Student: Which surface of the target does this binder cover?

Tutor: The target is a BrnT family toxin, and the starting antibody Fv lies across two helical stretches and the loops beside them. No experimental data stand behind these structures or outcomes; all are predictions.

Student: The target sequence is: MGGLDQFWQKQLVSIMGFDWNEANQTKNYFKHAVSWQEVEEIFANQPLLILPDQQHSKNEIRYYALGRTNQNKQLLIVFTIRQNLIRVISARNQNKKERQTYAKI

The starting Fv is: VH: EVQLQQSGAELVKPGASVKLSCTASGFTFTSYFVHWVKQRPEKGLEWIGRISTRSGDTKYDPKFQDKATITADTSSNTAYLQLSSLTSEDTAVYYCAGRGIFGLLYWGQGTTLTVSS VL: DIQMTQSPASLSASVGETVTITCRASGNIYNNLAWYQQKQGKSPQLLVYNANGLLDGVPSRFSGSGSGTQYSLKINSLQPEDFGSYYCQHSYGNIVTFGGGTKLEIK

Modelled complex:
Amino acid sequence: MGGLDQFWQKQLVSIMGFDWNEANQTKNYFKHAVSWQEVEEIFANQPLLILPDQQHSKNEIRYYALGRTNQNKQLLIVFTIRQNLIRVISARNQNKKERQTYAKI
Amino acid sequence: EVQLQQSGAELVKPGASVKLSCTASGFTFTSYFVHWVKQRPEKGLEWIGRISTRSGDTKYDPKFQDKATITADTSSNTAYLQLSSLTSEDTAVYYCAGRGIFGLLYWGQGTTLTVSS
Amino acid sequence: DIQMTQSPASLSASVGETVTITCRASGNIYNNLAWYQQKQGKSPQLLVYNANGLLDGVPSRFSGSGSGTQYSLKINSLQPEDFGSYYCQHSYGNIVTFGGGTKLEIK
């Protein structure tokens, strides 16, 4: 697990699942052609880079995840943790800079 | 507290099939992965496969591809392992486990399967 | 396919000793390695994640280390409750591979 120090890894270690609702389950498919199944896959595939989102973490810690689906589609996921579940905020394909970062890990 | 409760011990004859269950409780559920693991004393832990409880997507170790079928019922938070064409080699304890980001975090108590004529 | 070779297969030690269990991968696994403890008659329990992270509640006498293809679990000052079996585990793409296990017995 790259890019995340042990403090943040410890915040994630007990998480077992995802917090989907009807609105966020389909939003990224219609906006970015990214399904909720594809989002779940990146957390099971390697490599996976997780970084805290310091620019957007005002009252609740947000994280970036760079990963790949089972079909090798390269995604960026913005998420937070609620009640030990991953709450996905947004999911999209990686841009050029993000793909360069992901390739180095 | 997260708990995985497995079905009781089974005694079955060679050639039969069996379906083992694993029911999750103790968390706010949406979607997670359930893994199945076989243990014979001399072979240690052997991964059988896993399922996404929301999508039904499965993956198996090749040596279990023709032996095992993993399914799930999201309405009951229950995953199942079906084993077909049973032989004495299938005698083992079978565990279900819930996957966290970094490993198999929660484990059921195990179900003992005995295949005997 | 990554193969995990764990050694030793069995190990005898006395309370108070320090032991090391090793796990070798057939290729680089990028610290995606976990260690599990299984006491006699019980389910396995996760001890170490990401090669060196201790799960909450695991005593500090346990430590994981390694990188690349070589990984170790060290148990300092063995206690009676530490005897049992230990397994390393690698995962990739929701595929799980266990090492062969190490049975740690009281001498």

I number each chain sequentially, with H: for heavy, L: for light and no prefix for the target. The parent is the best design so far. In the first round, what affinity change is expected for L:L55→H/L:Y92→R?

Tutor: None to speak of is predicted, so the parent stays. The histidine gives up the leucine's contact with V13, while the arginine loses the tyrosine's contact with Q46 and brings its positive charge near R68. These apparent costs don't explain the even result.

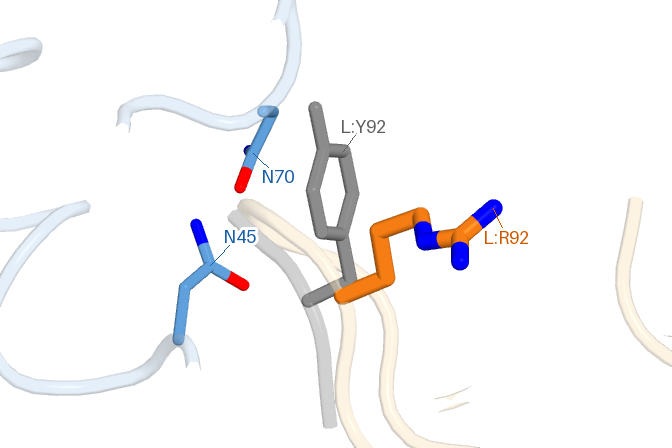
L:Y92→R near N45 and N70, with the old binder overlaid on the new pose, the old side chain gray, the new one orange and target residues blue. Here and below, any dashes link polar atoms that lie close in one sampled model; the description keeps to bonds found in a majority of the models.

Student: After H:T30→P, does the Fv bind more or less avidly?

Tutor: Apparently neither; predicted binding looks unchanged. In CDR-H1, threonine only grazes F18 and L85, whereas proline rests against L85. H:F33 gains E40, but H:F102 loses L12, perhaps an even trade. We keep the parent.

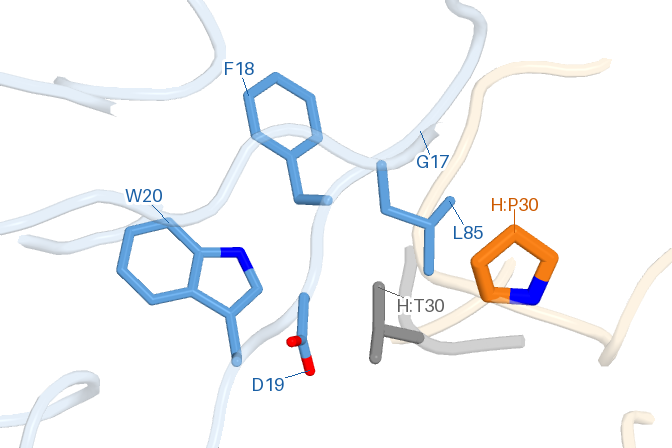
H:T30→P beside G17, F18, D19, W20 and L85.

Student: True or false: compared with the parent, H:S52→I changes binding very little.

Tutor: False; predicted binding improves greatly, and this becomes the parent. The small CDR-H2 serine hardly reaches E40, but isoleucine lies against E40, E41 and A44. Its branched hydrocarbon probably suits the alanine and the glutamates' carbon stems. Elsewhere H:F29 gains M16, G17 and L85, while L:N32 leaves Q46.

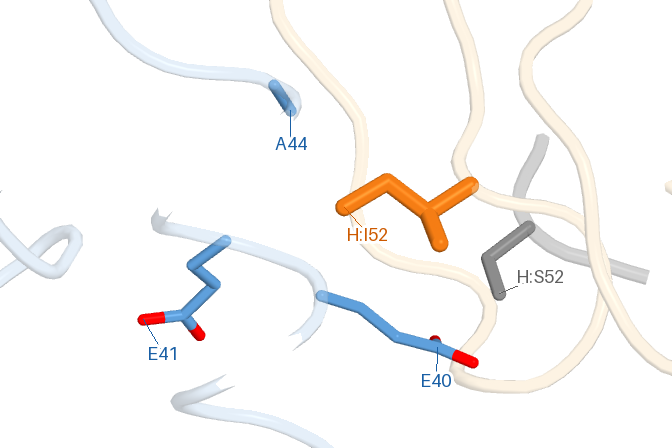
H:S52→I beside E40, E41 and A44.

Student: What happens to binding with H:R54→G/L:G53→V?

Tutor: It is predicted to stay roughly level, so neither replacement is kept. Removing the CDR-H2 arginine sacrifices a hydrogen bond to Q25 and packing against W36, and H:I52 loses E41. In CDR-L2, valine meets Q6 and K10, where glycine only brushes Q6.

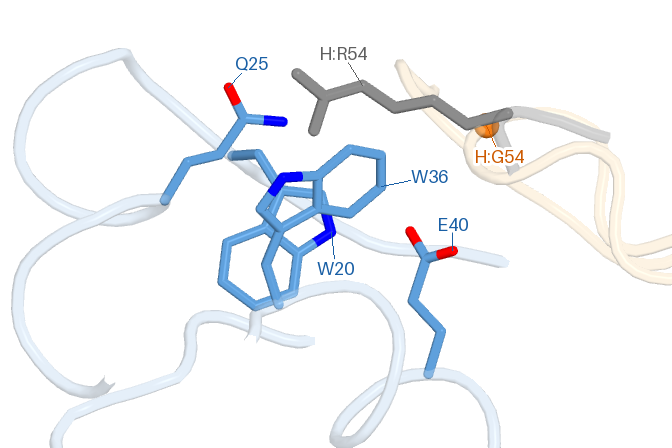
H:R54→G with W20, Q25, W36 and E40.

Student: Would H:R54→G alone count as affinity-maturing?

Tutor: No, computed affinity stays flat, and the parent stands. The same heavy-chain contacts disappear with no valine to compensate, suggesting that neither the arginine nor the valine adds much overall.

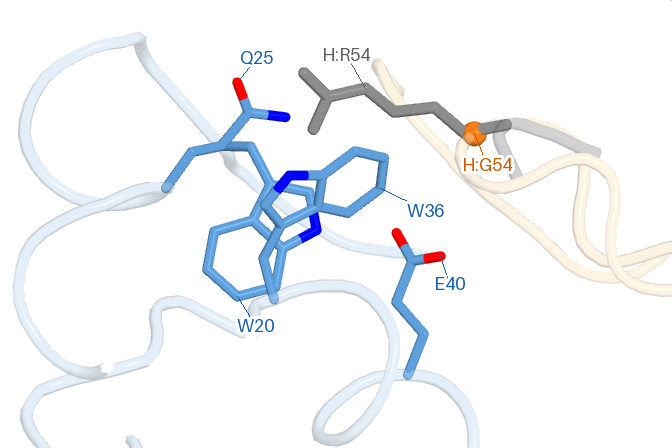
H:R54→G alone, with W20, Q25, W36 and E40.

Student: What affinity change is expected for H:R50→I/L:G53→E?

Tutor: A large predicted decrease, so both are dropped. In the parent, H:R50 skims A44, N45 and N70, and L:G53 skims Q6. The variant cannot be placed reliably on the target, so contacts can't tell us why.

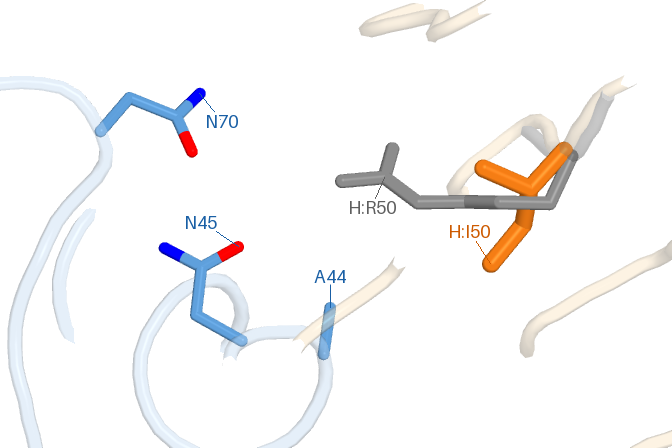
H:R50→I near A44, N45 and N70, with the variant overlaid on the parent's pose.

Student: After H:R99→G/H:F102→Y, is binding more or less avid?

Tutor: More avid, the prediction says, and both CDR-H3 replacements enter the parent. The arginine's hydrogen bonds to the F43 and A44 backbone go, leaving glycine in faint contact with I15 and M16. Tyrosine keeps phenylalanine's contacts with L12 and V13, though not Q9. Among other shifts, H:T30 loses a backbone hydrogen bond with F18, H:F33 gains one with M16, and H:I101 reaches F43. Removing bulk may let the loops resettle, but neither replacement can take sole credit.

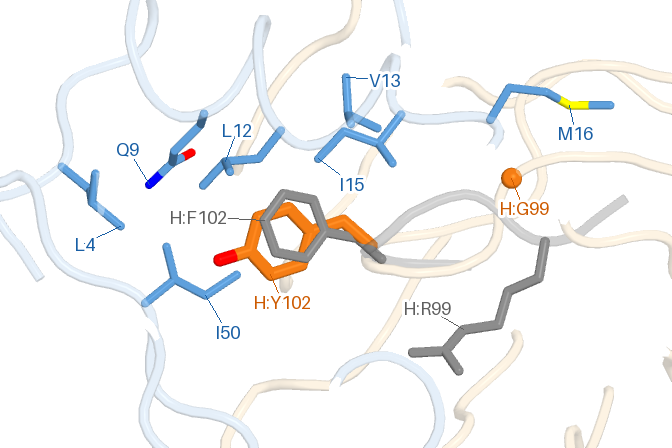
H:R99→G/H:F102→Y among L4, Q9, L12, V13, I15, M16 and I50.

Student: True or false: H:S55→N/L:Y92→R makes little difference.

Tutor: False; modelled binding deteriorates sharply, and the parent stays. Asparagine loosens the serine's contact with W36, arginine abandons Q46 for a glancing touch on N70, and H:T30 loses hydrogen bonds to the F18 and W20 backbone. Suspicion falls on the asparagine, since the arginine is tolerated in the first round, although with a different partner and parent.

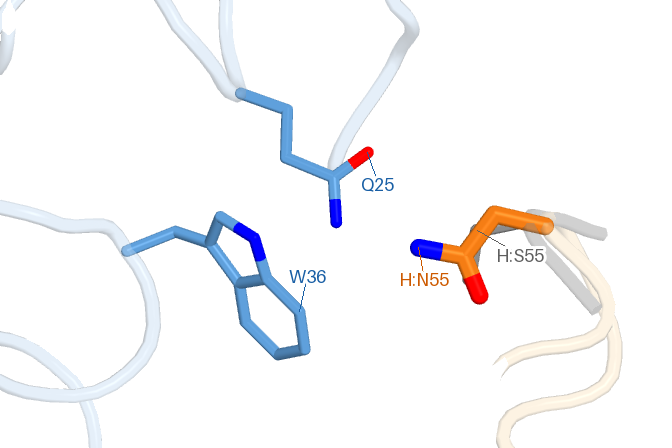
H:S55→N near Q25 and W36, with the old binder overlaid on the new pose.

Student: What happens if we go with H:S55→W?

Tutor: Predicted binding gets much weaker, so serine stays. Tryptophan still meets W36 and even adds a hydrogen bond to E40, but CDR-H1 suffers: H:T30 loses W20, H:S31 its packing against F18, and H:F33 loses G17. The large ring probably disturbs the neighbouring loop's fit.

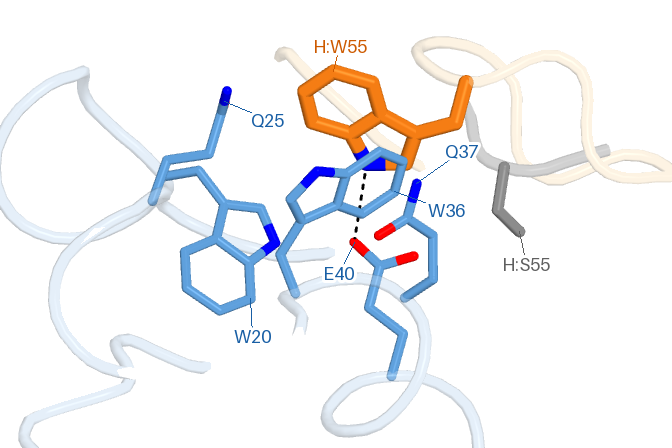
H:S55→W with W20, Q25, W36, Q37 and E40.

Student: Would H:G99→H mature affinity?

Tutor: No, it severely erodes predicted affinity, so glycine stays. Histidine touches I15 and M16 just as lightly. Some contacts form elsewhere, but H:F33 loses G17 and its backbone bond with M16. That bond is also absent with arginine here, hinting that it needs the room glycine leaves.

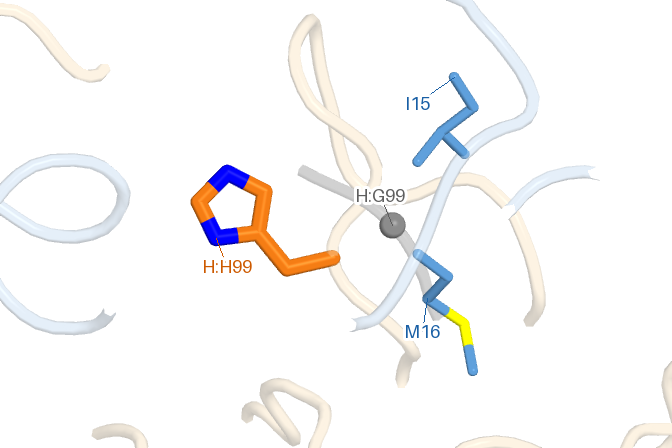
H:G99→H beside I15 and M16.

Student: What is the expected change for H:G98→D/L:D56→K?

Tutor: A decrease in computed affinity, so we retain the parent. Lysine forfeits the CDR-L2 aspartate's salt bridge with K10, as like charges would suggest. H:D98, like glycine, scarcely meets M16, and H:S31 loses hydrogen bonds to F18 and E40 while CDR-H2 gains some packing. Either replacement could be responsible.

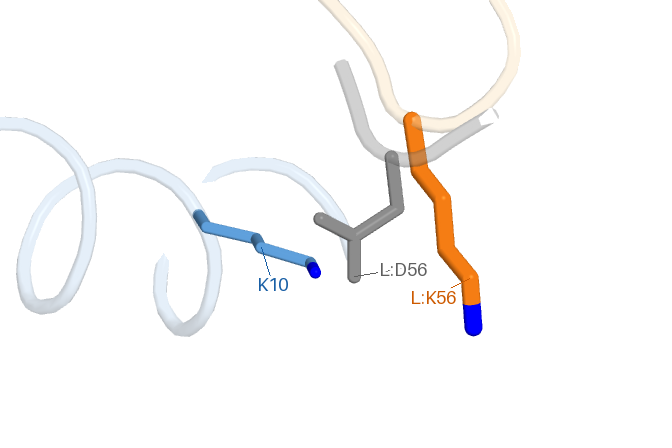
L:D56→K beside K10.

Student: After H:I52→A/H:Y102→F, does it bind more or less avidly?

Tutor: Far less avidly, by prediction, and neither is kept. Alanine cannot maintain the isoleucine's contact with E40, whereas phenylalanine covers L12 and V13 as tyrosine does. The backbone bond between H:F33 and M16 also goes. Shortening the isoleucine is the likelier cause, given its earlier advantage over serine, but this round doesn't isolate it.

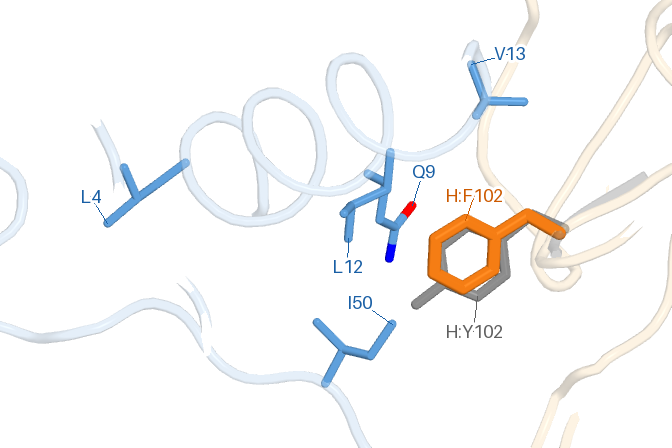
H:Y102→F among L4, Q9, L12, V13 and I50.

Student: True or false: H:F33→W/L:Y92→D leaves binding much as it is.

Tutor: False; predicted binding falls steeply, so the parent stands. Tryptophan keeps the M16 backbone bond and the F18 contact but trades G17 and F43 for E40, which H:I52 loses. Aspartate gives up the tyrosine's hold on Q46 and only skirts A44, N45 and N70. Crowding in the heavy chain and a missing ring in the light chain are both plausible causes.

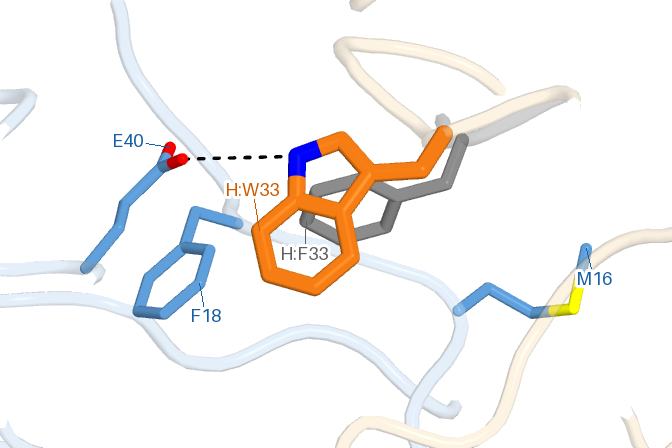
H:F33→W near M16, F18 and E40, with the old binder overlaid on the new pose.

Student: What happens to binding with H:R54→G/H:G100→A?

Tutor: It is predicted to improve, and both join the parent. H:G100 has no lasting contact, but alanine nestles against I15 and forms a backbone hydrogen bond with it. H:G54 again releases Q25 and most contact with W36, while H:S55 trades W36 for hydrogen bonds to E40. Alanine may steady CDR-H3 and looks the likelier contributor, though H:R54→G is shown to be neutral only on an earlier parent.

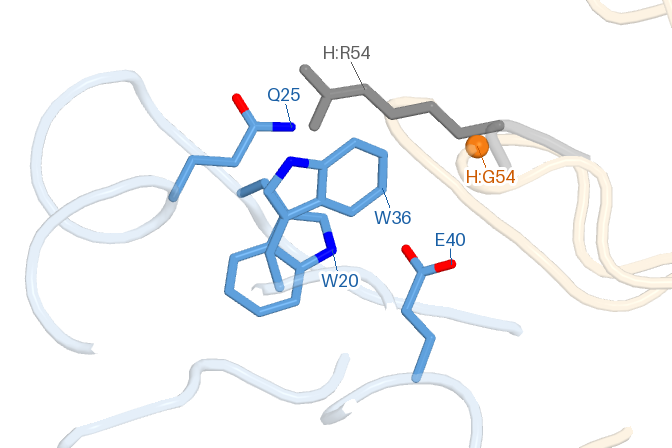
H:R54→G beside W20, Q25, W36 and E40.

Student: Would H:S31→M/H:I52→W be affinity-maturing?

Tutor: No, modelled affinity erodes badly, and both are discarded. Methionine touches W20 but loses the serine's hydrogen bonds to F18 and E40. Tryptophan meets W20 and W36 instead of E40, and the Fv shifts on the target, suggesting that the pair is too bulky for the parent's fit.

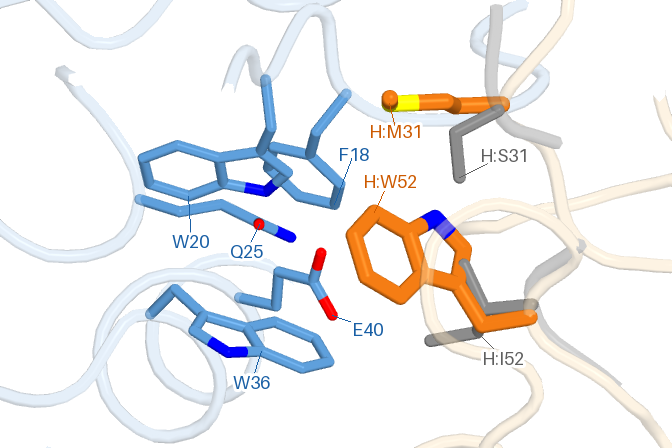
H:S31→M/H:I52→W near F18, W20, Q25, W36 and E40, with the old binder overlaid on the new pose.

Student: What affinity change is expected for H:T28→D/H:Y106→M?

Tutor: Hardly any is predicted, so the parent stays. Aspartate loses only the threonine's slight touch on L85. Methionine keeps M16 but drops the tyrosine's packing against S14 and its hydrogen bonds to N84 and the S14 backbone. Covering M16 may matter more here than those bonds.

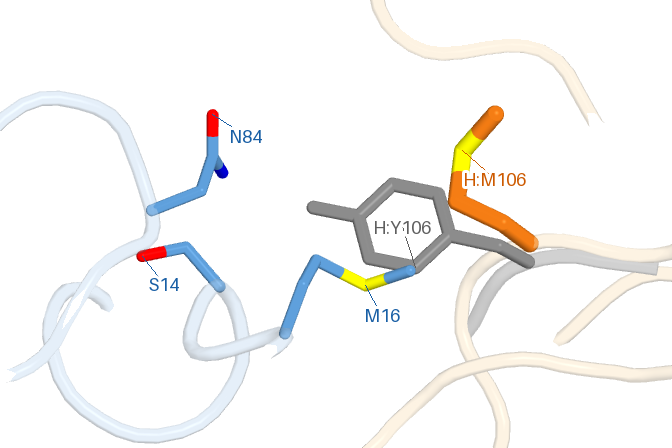
H:Y106→M beside S14, M16 and N84.

Student: Which design is best overall?

Tutor: The one carrying H:S52→I/H:R54→G/H:R99→G/H:G100→A/H:F102→Y, predicted to bind far better than the start, with a confidently modelled interface: VH: EVQLQQSGAELVKPGASVKLSCTASGFTFTSYFVHWVKQRPEKGLEWIGRIITGSGDTKYDPKFQDKATITADTSSNTAYLQLSSLTSEDTAVYYCAGGAIYGLLYWGQGTTLTVSS VL: DIQMTQSPASLSASVGETVTITCRASGNIYNNLAWYQQKQGKSPQLLVYNANGLLDGVPSRFSGSGSGTQYSLKINSLQPEDFGSYYCQHSYGNIVTFGGGTKLEIK

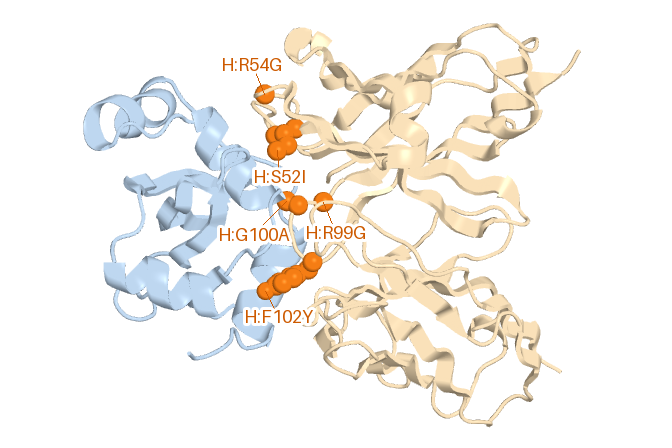
The whole final complex, with the target pale blue, the binder pale orange and side chains that differ from the start as orange spheres.

Student: So what does this target want from a binder?

Tutor: The predictions favor backbone pairing along its I15 to F18 loop, through H:A100, H:F33 and H:S31, with aromatic or other hydrophobic side chains around M16 and a ring at H:102 over L12 and V13. The clearest single preference is a medium-sized hydrophobic residue, isoleucine, at H:52 against E40. They also favor small residues where the loops appear to need room: glycine at H:99 and serine at H:55. The light chain contributes L:D56 opposite K10 and L:Y92 against Q46, though neither is tested alone.

Avoid bulk at H:55 and H:99. On the less certain evidence of paired replacements, be wary of enlarging H:31 or H:33, resizing H:I52, or reversing the charge facing K10. An added side-chain contact seems a poor bargain when it loosens CDR-H1's predicted hold on the target's loop.